# Fitting an antibody to a GIY-YIG nuclease

The starting design is an antibody Fv whose heavy and light chains both rest against the target, a GIY-YIG nuclease superfamily protein from Alphaproteobacteria. Nothing here is measured in a lab: the structures are predicted, and each effect is judged by a computed score for the interface.

Target sequence: MRVDESRCTAAYIMASRRHGTLYTGSALDLIPRVGDHKQGVGSKFVAKYGVTKLVWFEQFMSEARDREYEIKHWNRDWKVELIERSNPDWNDLFPVLSGAELPRRRSGS

Starting design: VH: EVQLVESGGGLVQPGGSLRLSCSASGFTLTKYFTHWVRQVPGKGLVWISFTSGREGYTAYADSVRGRFIISRDNAKNTLYLEMNNLRGEDTAVYYCARTGYDKHDWGQGTLVTVSS VL: DIQLTQSPDSLAVSLGERATINCKSSQSLVADGDDFSYLNWYQQRPGQPPRLLIHWGSTRFSGVPDRFSGSGFGTDFTLTITSLQAEDVAIYYCQQTYGAPYTFGQGTKLEIK

The two are predicted to dock like this:
């Protein structure tokens, strides 16, 4: 477990590229989870389709799993609108979130 | 200043209907999950329902599904619980609550009494 | 629905001593890829709404004194209160947030002996 690292509990969306393939997930610790996805060990779907950009996330104390369930069942247009509301250019949010490092970590696991 | 204020409780006959309100100030309801939780006086907490933030996804406890409707008026920043076909077992203090990252706030509750 | 069972139903503990409250879930509260459990602890003093003490099984909520701690993983959880104080007289609840409906345990009443 890293000293000084803060935990980010979230629902999130990954993308392969602008308007590409999308993956919806949730995690009690977002940074190591996205790191696993980027390294191809997080999800077979993500690894197979190269869905490695973190394009949206929202932090929760408790409801990340139910938010994931909600978003996962939306029409694609709704997911795109959600992303573009805060991230119109589909920037990878992970470098800013992680301090420009891609840690391979499952914090607390 | 964050506040949640429940209102609309009172005495109602079995089979009757009542609508509870929860007025929110100091934050915008659409940014958070908001919940109804009830407590029969002298008994434990029972989760009733939530609605998600802006998109309004809802879930209900089995005991109220089909009878209670959670909803929101975003212009008034107010959460509602419409309660239909009320039963004696619905007698409780009803709380609304907001949850989010590092946020956990409850109102003071409003009493609903279902009695002949 | 996930059932949560607390034990004991009530306990009396002397001022300054340790109180231990257990919560058992009918299923694991750990999602794939997570290192923590979707389990909250609440305090409810007489006449007040509940107050969050612990979330994610063991993480103390902001402003909660260090004498409150949560432990456990998966299905078995413990709330520990050390250096018990008079203001700790309350009913304590566990709650799962693994998924809706967000069920509570039945509560544990803590009294000063």
């Amino acid at each position: 477990m890293r000293v000084d690292e803060s935990r980010c509990t979230a629902a999130y969306i990954m993308a392969s590229r602008r308007h590409g393939t999308l993956y919806t997930g949730s995690a009690l610790d977002l940074i190591p989870r996205v790191g696993d996805h980027k390294q191809g060990v997080g999800s077979k779907f993500v690894a197979k389709y190269g869905v490695t950009k973190l394009v949206w996330f929202e932090q929760f104390m408790s409801e990340a799993r139910d938010r994931e369930y909600e978003i996962k069942h939306w029409n694609r247009d709704w997911k795109v609108e959600l992303i573009e509301r805060s991230n119109p250019d589909w920037n990878d949010l992970f470098p800013v979130l992680s301090g420009a490092e891609l840690p391979r970590r499952r914090s607390g696991s | 200043e964050v506040q949640l204020v429940e209102s609309g409780g009172g005495l109602v006959q079995p089979g009757g209907s009542l609508r509870l309100s929860c007025s929110a100030s100091g934050f915008t309801l659409t940014k958070y999950f908001t919940h109804w939780v009830r407590q029969v006086p002298g008994k434990g907490l029972v989760w009733i329902s939530f609605t998600s933030g802006r998109e309004g996804y809802t879930a209900y406890a089995d005991s109220v599904r089909g009878r209670f409707i959670i909803s929101r008026d975003n212009a008034k920043n107010t959460l509602y619980l419409e309660m239909n076909n009320l039963r004696g077992e619905d007698t409780a203090v009803y709380y609304c609550a907001r949850t989010g990252y590092d946020k956990h706030d409850w109102g003071q509750g409003t009493l609903v009494t279902v009695s002949s | 629905d996930i059932q949560l069972t607390q034990s004991p139903d009530s306990l009396a503990v002397s001022l300054g001593e340790r109180a231990t409250i257990n919560c058992k879930s009918s299923q694991s509260l750990v999602a794939d890829g997570d290192d923590f459990s979707y389990l909250n602890w609440y305090q409810q003093r007489p006449g007040q709404p509940p107050r969050l003490l612990i979330h994610w099984g063991s993480t103390r909520f902001s402003g909660v004194p260090d004498r409150f701690s949560g432990s456990g993983f998966g299905t078995d959880f413990t709330l520990t209160i050390t250096s018990l104080q008079a203001e700790d007289v309350a009913i304590y609840y566990c709650q799962q947030t693994y998924g809706a409906p967000y069920t509570f345990g039945q509560g544990t009443k803590l009294e000063i002996k």

Antibody residues carry the prefix H: or L: and are numbered sequentially along each chain. Residues without a prefix belong to the target.

The interface centres on a target loop and the helix that follows it, from Phe60 to Glu70. The heavy chain hydrogen-bonds to Glu63 and Glu70 and forms salt bridges with Arg67 and Arg85. The light chain covers Met61, Ser62 and Arg65, and reaches out to Arg7, Leu28 and Arg33. Each step starts from the working design, the best so far, and is compared with it.

## The light-chain aromatics and their neighbours

What happens when L:Phe36→Trp, L:Tyr38→Trp and L:Arg60→Ala are made together? In CDR-L1, L:Phe36 lies against Arg7, and L:Tyr38 against Leu28 and Arg65. L:Arg60, in CDR-L2, has no lasting contact.

The combination is predicted to be helpful, and all three mutations enter the working design. L:Trp36 stays on Arg7, L:Ala60 remains out of contact, and L:Thr59 loses its hydrogen bond to Arg7. L:Trp38 keeps the tyrosine's partners and adds Thr9, Ser62 and Ala64. Its broader ring may fill this patch better, though no single mutation can be given the credit.

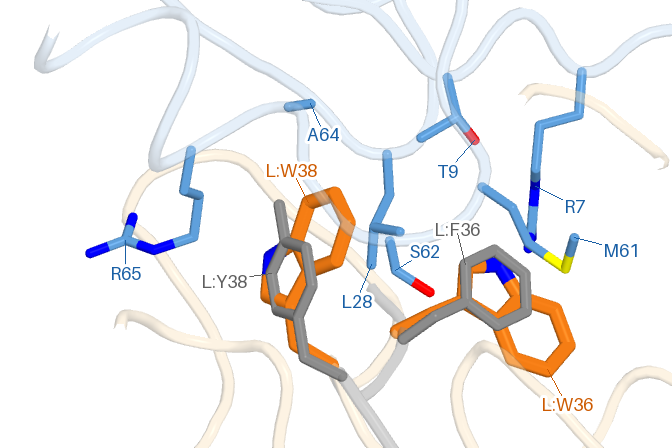
L:Tyr38→Trp and L:Phe36→Trp near Arg7, Thr9, Leu28 and Arg65, with old side chains in gray, new ones in orange and target residues in blue. In every panel, a dashed line is a polar contact in that particular model; the text follows the consensus of the predictions, so the two can differ.

How does the design respond to H:Glu55→Gly, L:Trp36→Tyr and L:Tyr98→Val? H:Glu55 forms the salt bridges to Arg67 and Arg85 and touches Trp74, though it sits near the like charge of Glu70. L:Trp36 covers Arg7, while L:Tyr98 leans on Arg65 and bonds to it through the backbone.

This variant is far inferior by the score and is discarded. It has no reliable placement on the target. Losing the salt bridges and the ring beside Arg65 could both matter, but their effects cannot be separated.

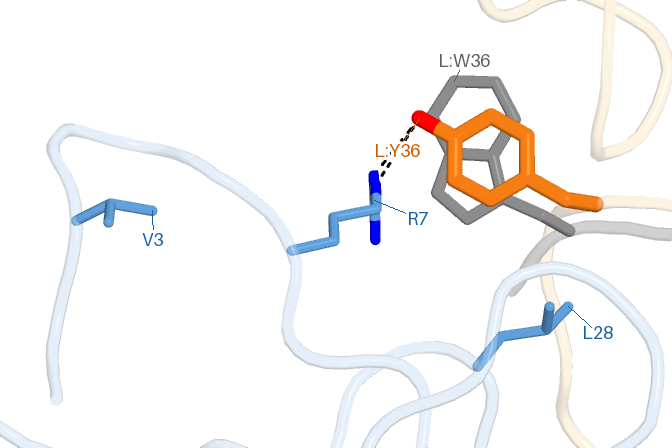
L:Trp36→Tyr, with Val3, Arg7 and Leu28 of the target.

## CDR-H3 and the light-chain loops

Can a branched aliphatic side chain stand in for a ring, as in H:Tyr101→Ile? This CDR-H3 tyrosine rests on Gln59 and Phe60.

The mutation is predicted to be harmful, so the tyrosine stays. Isoleucine reaches only Gln59. Further off, H:Phe33 leaves Arg67, H:Tyr57 leaves Tyr69, and H:Ser52 loses its bond to Glu70. The ring may help seat the whole heavy chain.

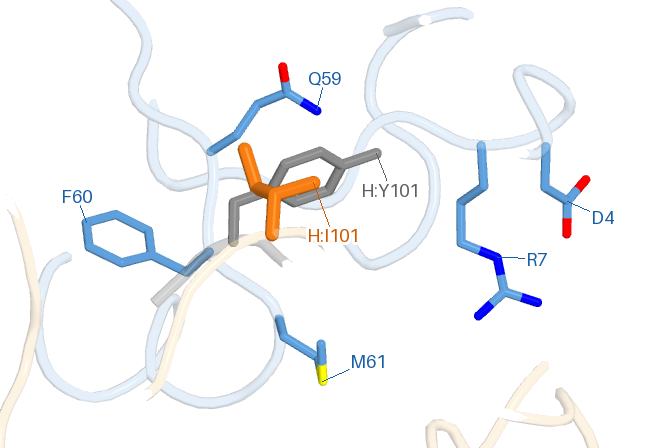
H:Tyr101→Ile, with Gln59, Phe60 and Met61 nearby.

What does L:Trp56→Ala do? This CDR-L2 tryptophan touches Arg7, Thr9, Leu28 and Met61, and hydrogen-bonds to the backbone of Met61.

By the score, alanine is superior, and it joins the working design. It only grazes Arg7 and Leu28. Meanwhile L:Trp38 gains Ala27 and gives up Ser62, and L:Thr59 recovers its bond to Arg7. The two tryptophans shared Thr9 and Leu28, so removing one plausibly relieves crowding. A residue with many contacts is not necessarily an asset.

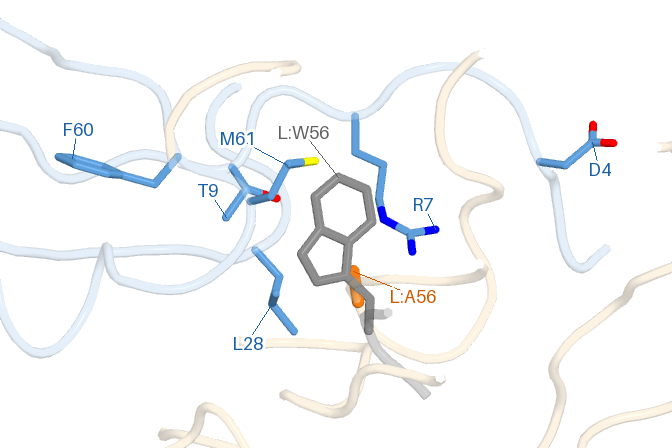
L:Trp56→Ala among Arg7, Thr9, Leu28 and Met61.

Is there a use for a larger side chain in L:Ala31→Tyr? The alanine, in CDR-L1, sits against Arg65.

The result is inferior by the score, and alanine is retained. Tyrosine keeps Arg65 and adds packing and a hydrogen bond with Glu68, while L:Asp32 gains a salt bridge to Arg33. These contacts look favorable and do not explain the decline.

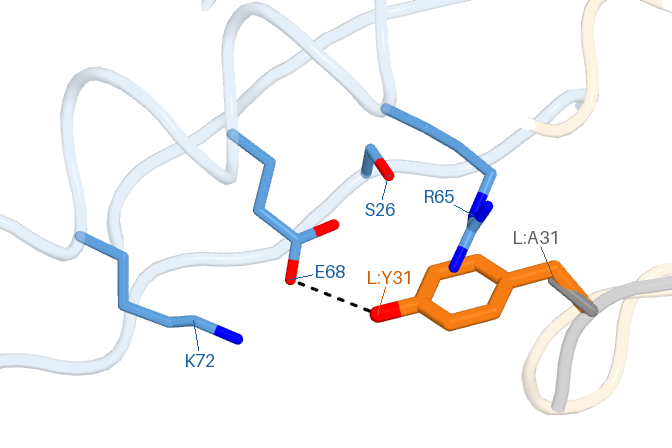
L:Ala31→Tyr, with Arg65, Glu68 and Lys72.

What about H:Tyr101→Trp? In the current working design, the tyrosine's steady partner is Gln59.

The swap is predicted to be harmless, but with no clear gain it is not adopted. Tryptophan touches Gln59 and Met61. Elsewhere, H:Arg54 packs against Arg85 and L:Ser58 bonds to Arg7. The site seems to accept a larger ring without rewarding it.

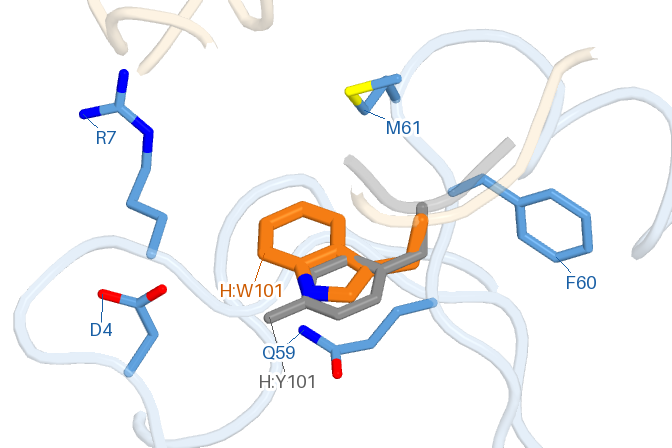
H:Tyr101→Trp, with Gln59, Phe60 and Met61.

## The heavy-chain loops and the helix face

Does a positive charge suit CDR-H2, as in H:Gly56→Arg? The glycine just brushes Glu70.

Arginine is predicted to be harmful and is dropped. It finds no stable partner, not even Glu70. Glycine permits backbone shapes that other residues find costly, so the loop may rely on that freedom.

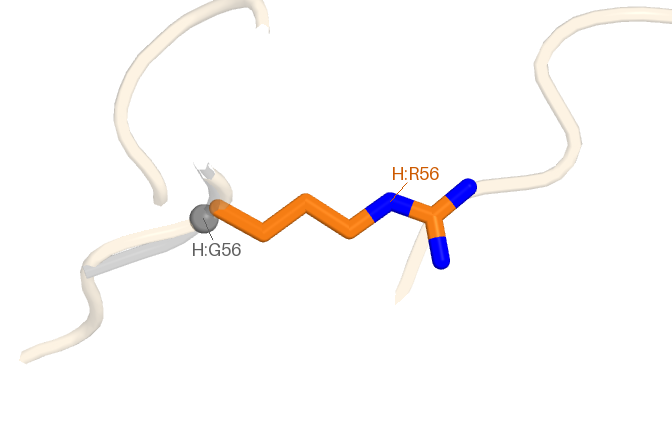
H:Gly56→Arg, with no target residue close enough to be drawn.

What follows from combining H:Ser52→Arg, L:Tyr98→Asn and L:Tyr102→Gly? H:Ser52 hydrogen-bonds to Glu70. In CDR-L3, L:Tyr98 holds Arg65, and L:Tyr102 lies on Glu63 and Asp66, donating or accepting a hydrogen bond at Asp66.

The prediction is that the trio is very harmful, and none of it is kept. No trustworthy pose emerges. Arginine may be too long for the serine's place, and two rings facing the helix are gone, but the blame cannot be divided.

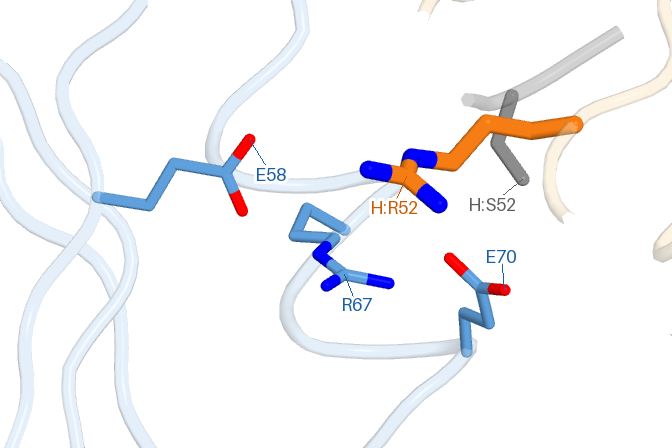
H:Ser52→Arg, with Glu58, Arg67 and Glu70.

How does an acid fare in H:Tyr101→Glu, replacing the ring that rests on Gln59?

Glutamate is inferior by the score, so tyrosine remains. The only contact left at this position is a backbone-to-backbone hydrogen bond with Gln59. As with isoleucine, the missing flat ring is a likely cause.

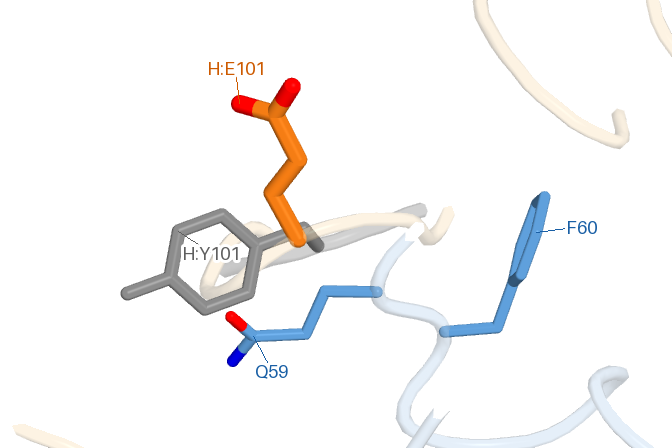
H:Tyr101→Glu beside Gln59 and Phe60.

## Around Arg65, Asp66 and Met61

Would L:Trp38→Asp suit a site next to an arginine? The tryptophan spans Thr9, Ala27, Leu28, Ala64 and Arg65.

This mutation is predicted to be severely harmful and is rejected. The antibody no longer has a dependable position on the target. Much of this patch is nonpolar, and a short carboxylate probably can neither cover it nor make up for the lost packing by pairing with Arg65.

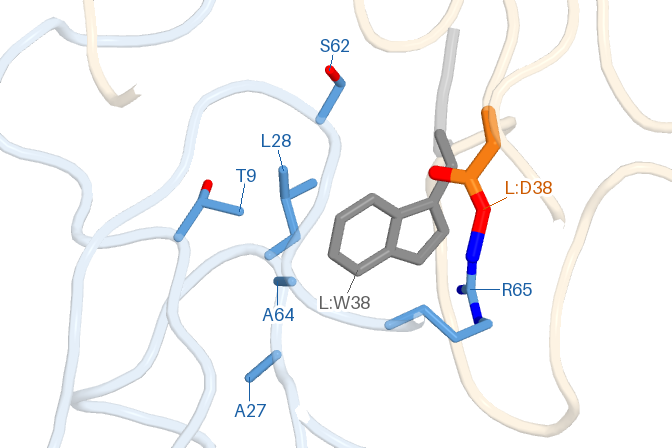
L:Trp38→Asp, with Thr9, Ala27, Leu28, Ala64 and Arg65.

What is the effect of L:Gly99→Thr? This CDR-L3 glycine makes only glancing contact with Asp66.

Threonine proves far inferior by the score, and glycine stays. The antibody takes a different pose, in which the threonine has no steady partner. Its neighbours L:Tyr98 and L:Ala100 normally bond to the helix through their backbones, an arrangement that a branched side chain between them may distort.

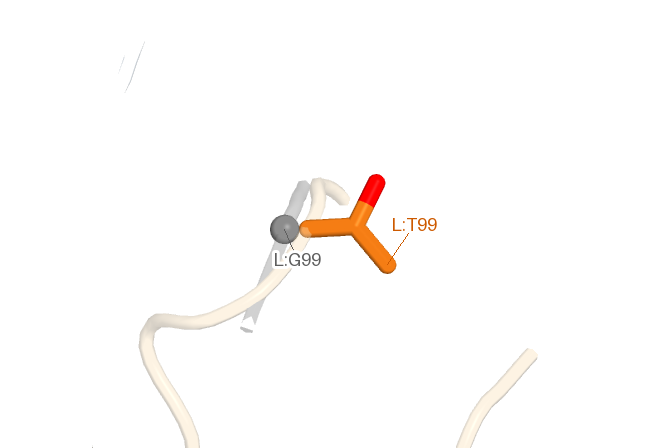
L:Gly99→Thr, with the earlier binder overlaid on the variant's pose and no target residue near enough to draw.

Does a hydrophobic residue belong near Met61, as in H:Asp102→Ile? The CDR-H3 aspartate scarcely reaches that methionine.

The change is predicted to be harmful and is left behind. Isoleucine scarcely reaches Met61 either, although H:Tyr57 picks up Asp66. The contacts offer no clear reason for the loss.

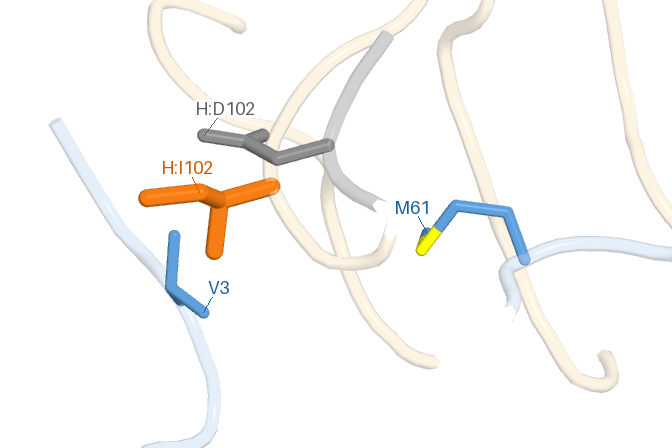
H:Asp102→Ile, with Val3 and Met61.

How does a smaller, more polar ring behave in H:Tyr101→His? Again the tyrosine starts out against Gln59.

The score is about level, so the working design is unchanged. Histidine also rests on Gln59. Tyrosine, tryptophan and histidine perform alike while isoleucine and glutamate fall behind, which suggests that an aromatic face matters more here than its size.

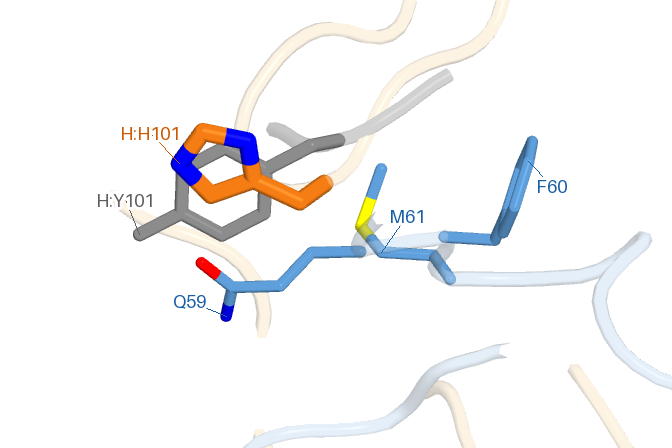
H:Tyr101→His, with Gln59, Phe60 and Met61.

What comes of H:His35→Asn, L:Ala31→Pro and L:Trp38→Phe together? H:His35 packs against Glu63 and hydrogen-bonds to it, L:Ala31 touches Arg65, and L:Trp38 covers the patch from Thr9 to Arg65.

The set is predicted to be strongly harmful and is not carried forward. No convincing pose is found. Asparagine may miss Glu63, proline may bend CDR-L1, and phenylalanine offers less surface, but this step isolates none of them.

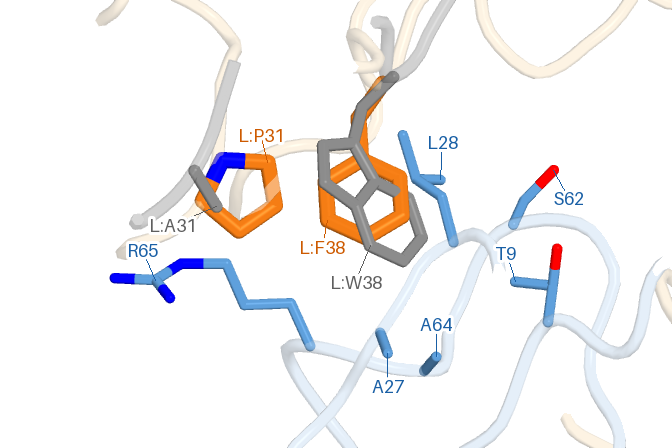
L:Trp38→Phe and L:Ala31→Pro, with Thr9, Leu28, Ala64 and Arg65.

And what does a framework mutation, L:His55→Val, do? The histidine lies against Met61, just before CDR-L2.

Valine is superior by the score and enters the working design. It keeps the Met61 contact, while H:Asp102 now reaches Val3 and L:Thr59 reaches Met1 and Arg2. A compact nonpolar side chain suits methionine, and may let the target's N-terminus settle closer.

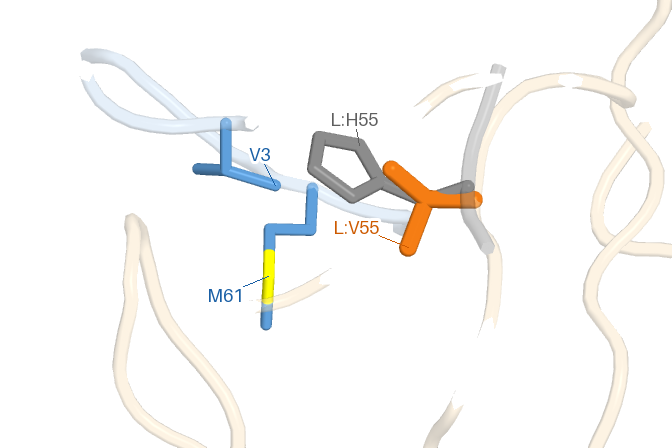
L:His55→Val, with Val3 and Met61.

## The assembled interface

The best design overall carries L:Phe36→Trp, L:Tyr38→Trp, L:His55→Val, L:Trp56→Ala and L:Arg60→Ala, with the heavy chain unchanged. It is far superior to the start by the score, although its predicted interface is only moderately confident.

Final design: VH: EVQLVESGGGLVQPGGSLRLSCSASGFTLTKYFTHWVRQVPGKGLVWISFTSGREGYTAYADSVRGRFIISRDNAKNTLYLEMNNLRGEDTAVYYCARTGYDKHDWGQGTLVTVSS VL: DIQLTQSPDSLAVSLGERATINCKSSQSLVADGDDWSWLNWYQQRPGQPPRLLIVAGSTAFSGVPDRFSGSGFGTDFTLTITSLQAEDVAIYYCQQTYGAPYTFGQGTKLEIK

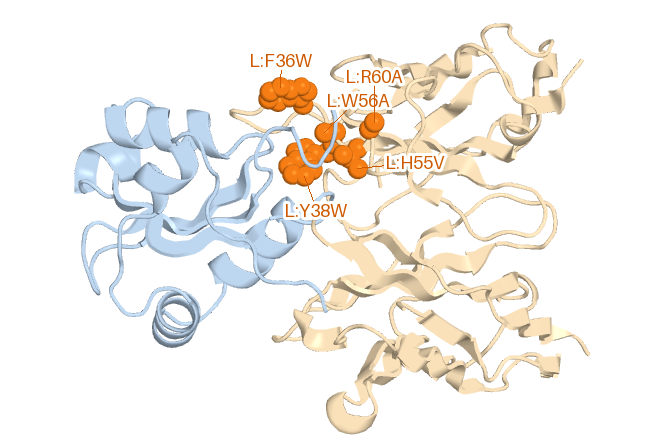
The whole final complex, with the target in pale blue, the binder in pale orange and the side chains that differ from the start as orange spheres.

## What this target wants

The predictions favor a large ring at L:38, ideally tryptophan among the residues tried, spread over Thr9, Ala27, Leu28, Ala64 and Arg65. Nearby they favor less bulk, with alanine at L:56 and valine at L:55 against Met61. In the final model, the target's N-terminus lies along this side, with backbone bonds to L:Ala60 and a salt bridge from Arg2 to L:Asp66. Opposite Gln59, H:101 does best with an aromatic side chain.

The modelled polar anchors persist from start to finish: H:His35 and H:Thr99 on Glu63, H:Ser52 on Glu70, H:Glu55 on Arg67 and Arg85, L:Asp34 on Arg33, L:Tyr98 on Arg65 and L:Tyr102 on Asp66. Keeping them is the cautious choice, though none was changed alone.

The predictions disfavor an acid at L:38 or H:101, isoleucine at H:101 or H:102, tyrosine at L:31, and the replacements tried for the loop glycines H:Gly56 and, especially, L:Gly99.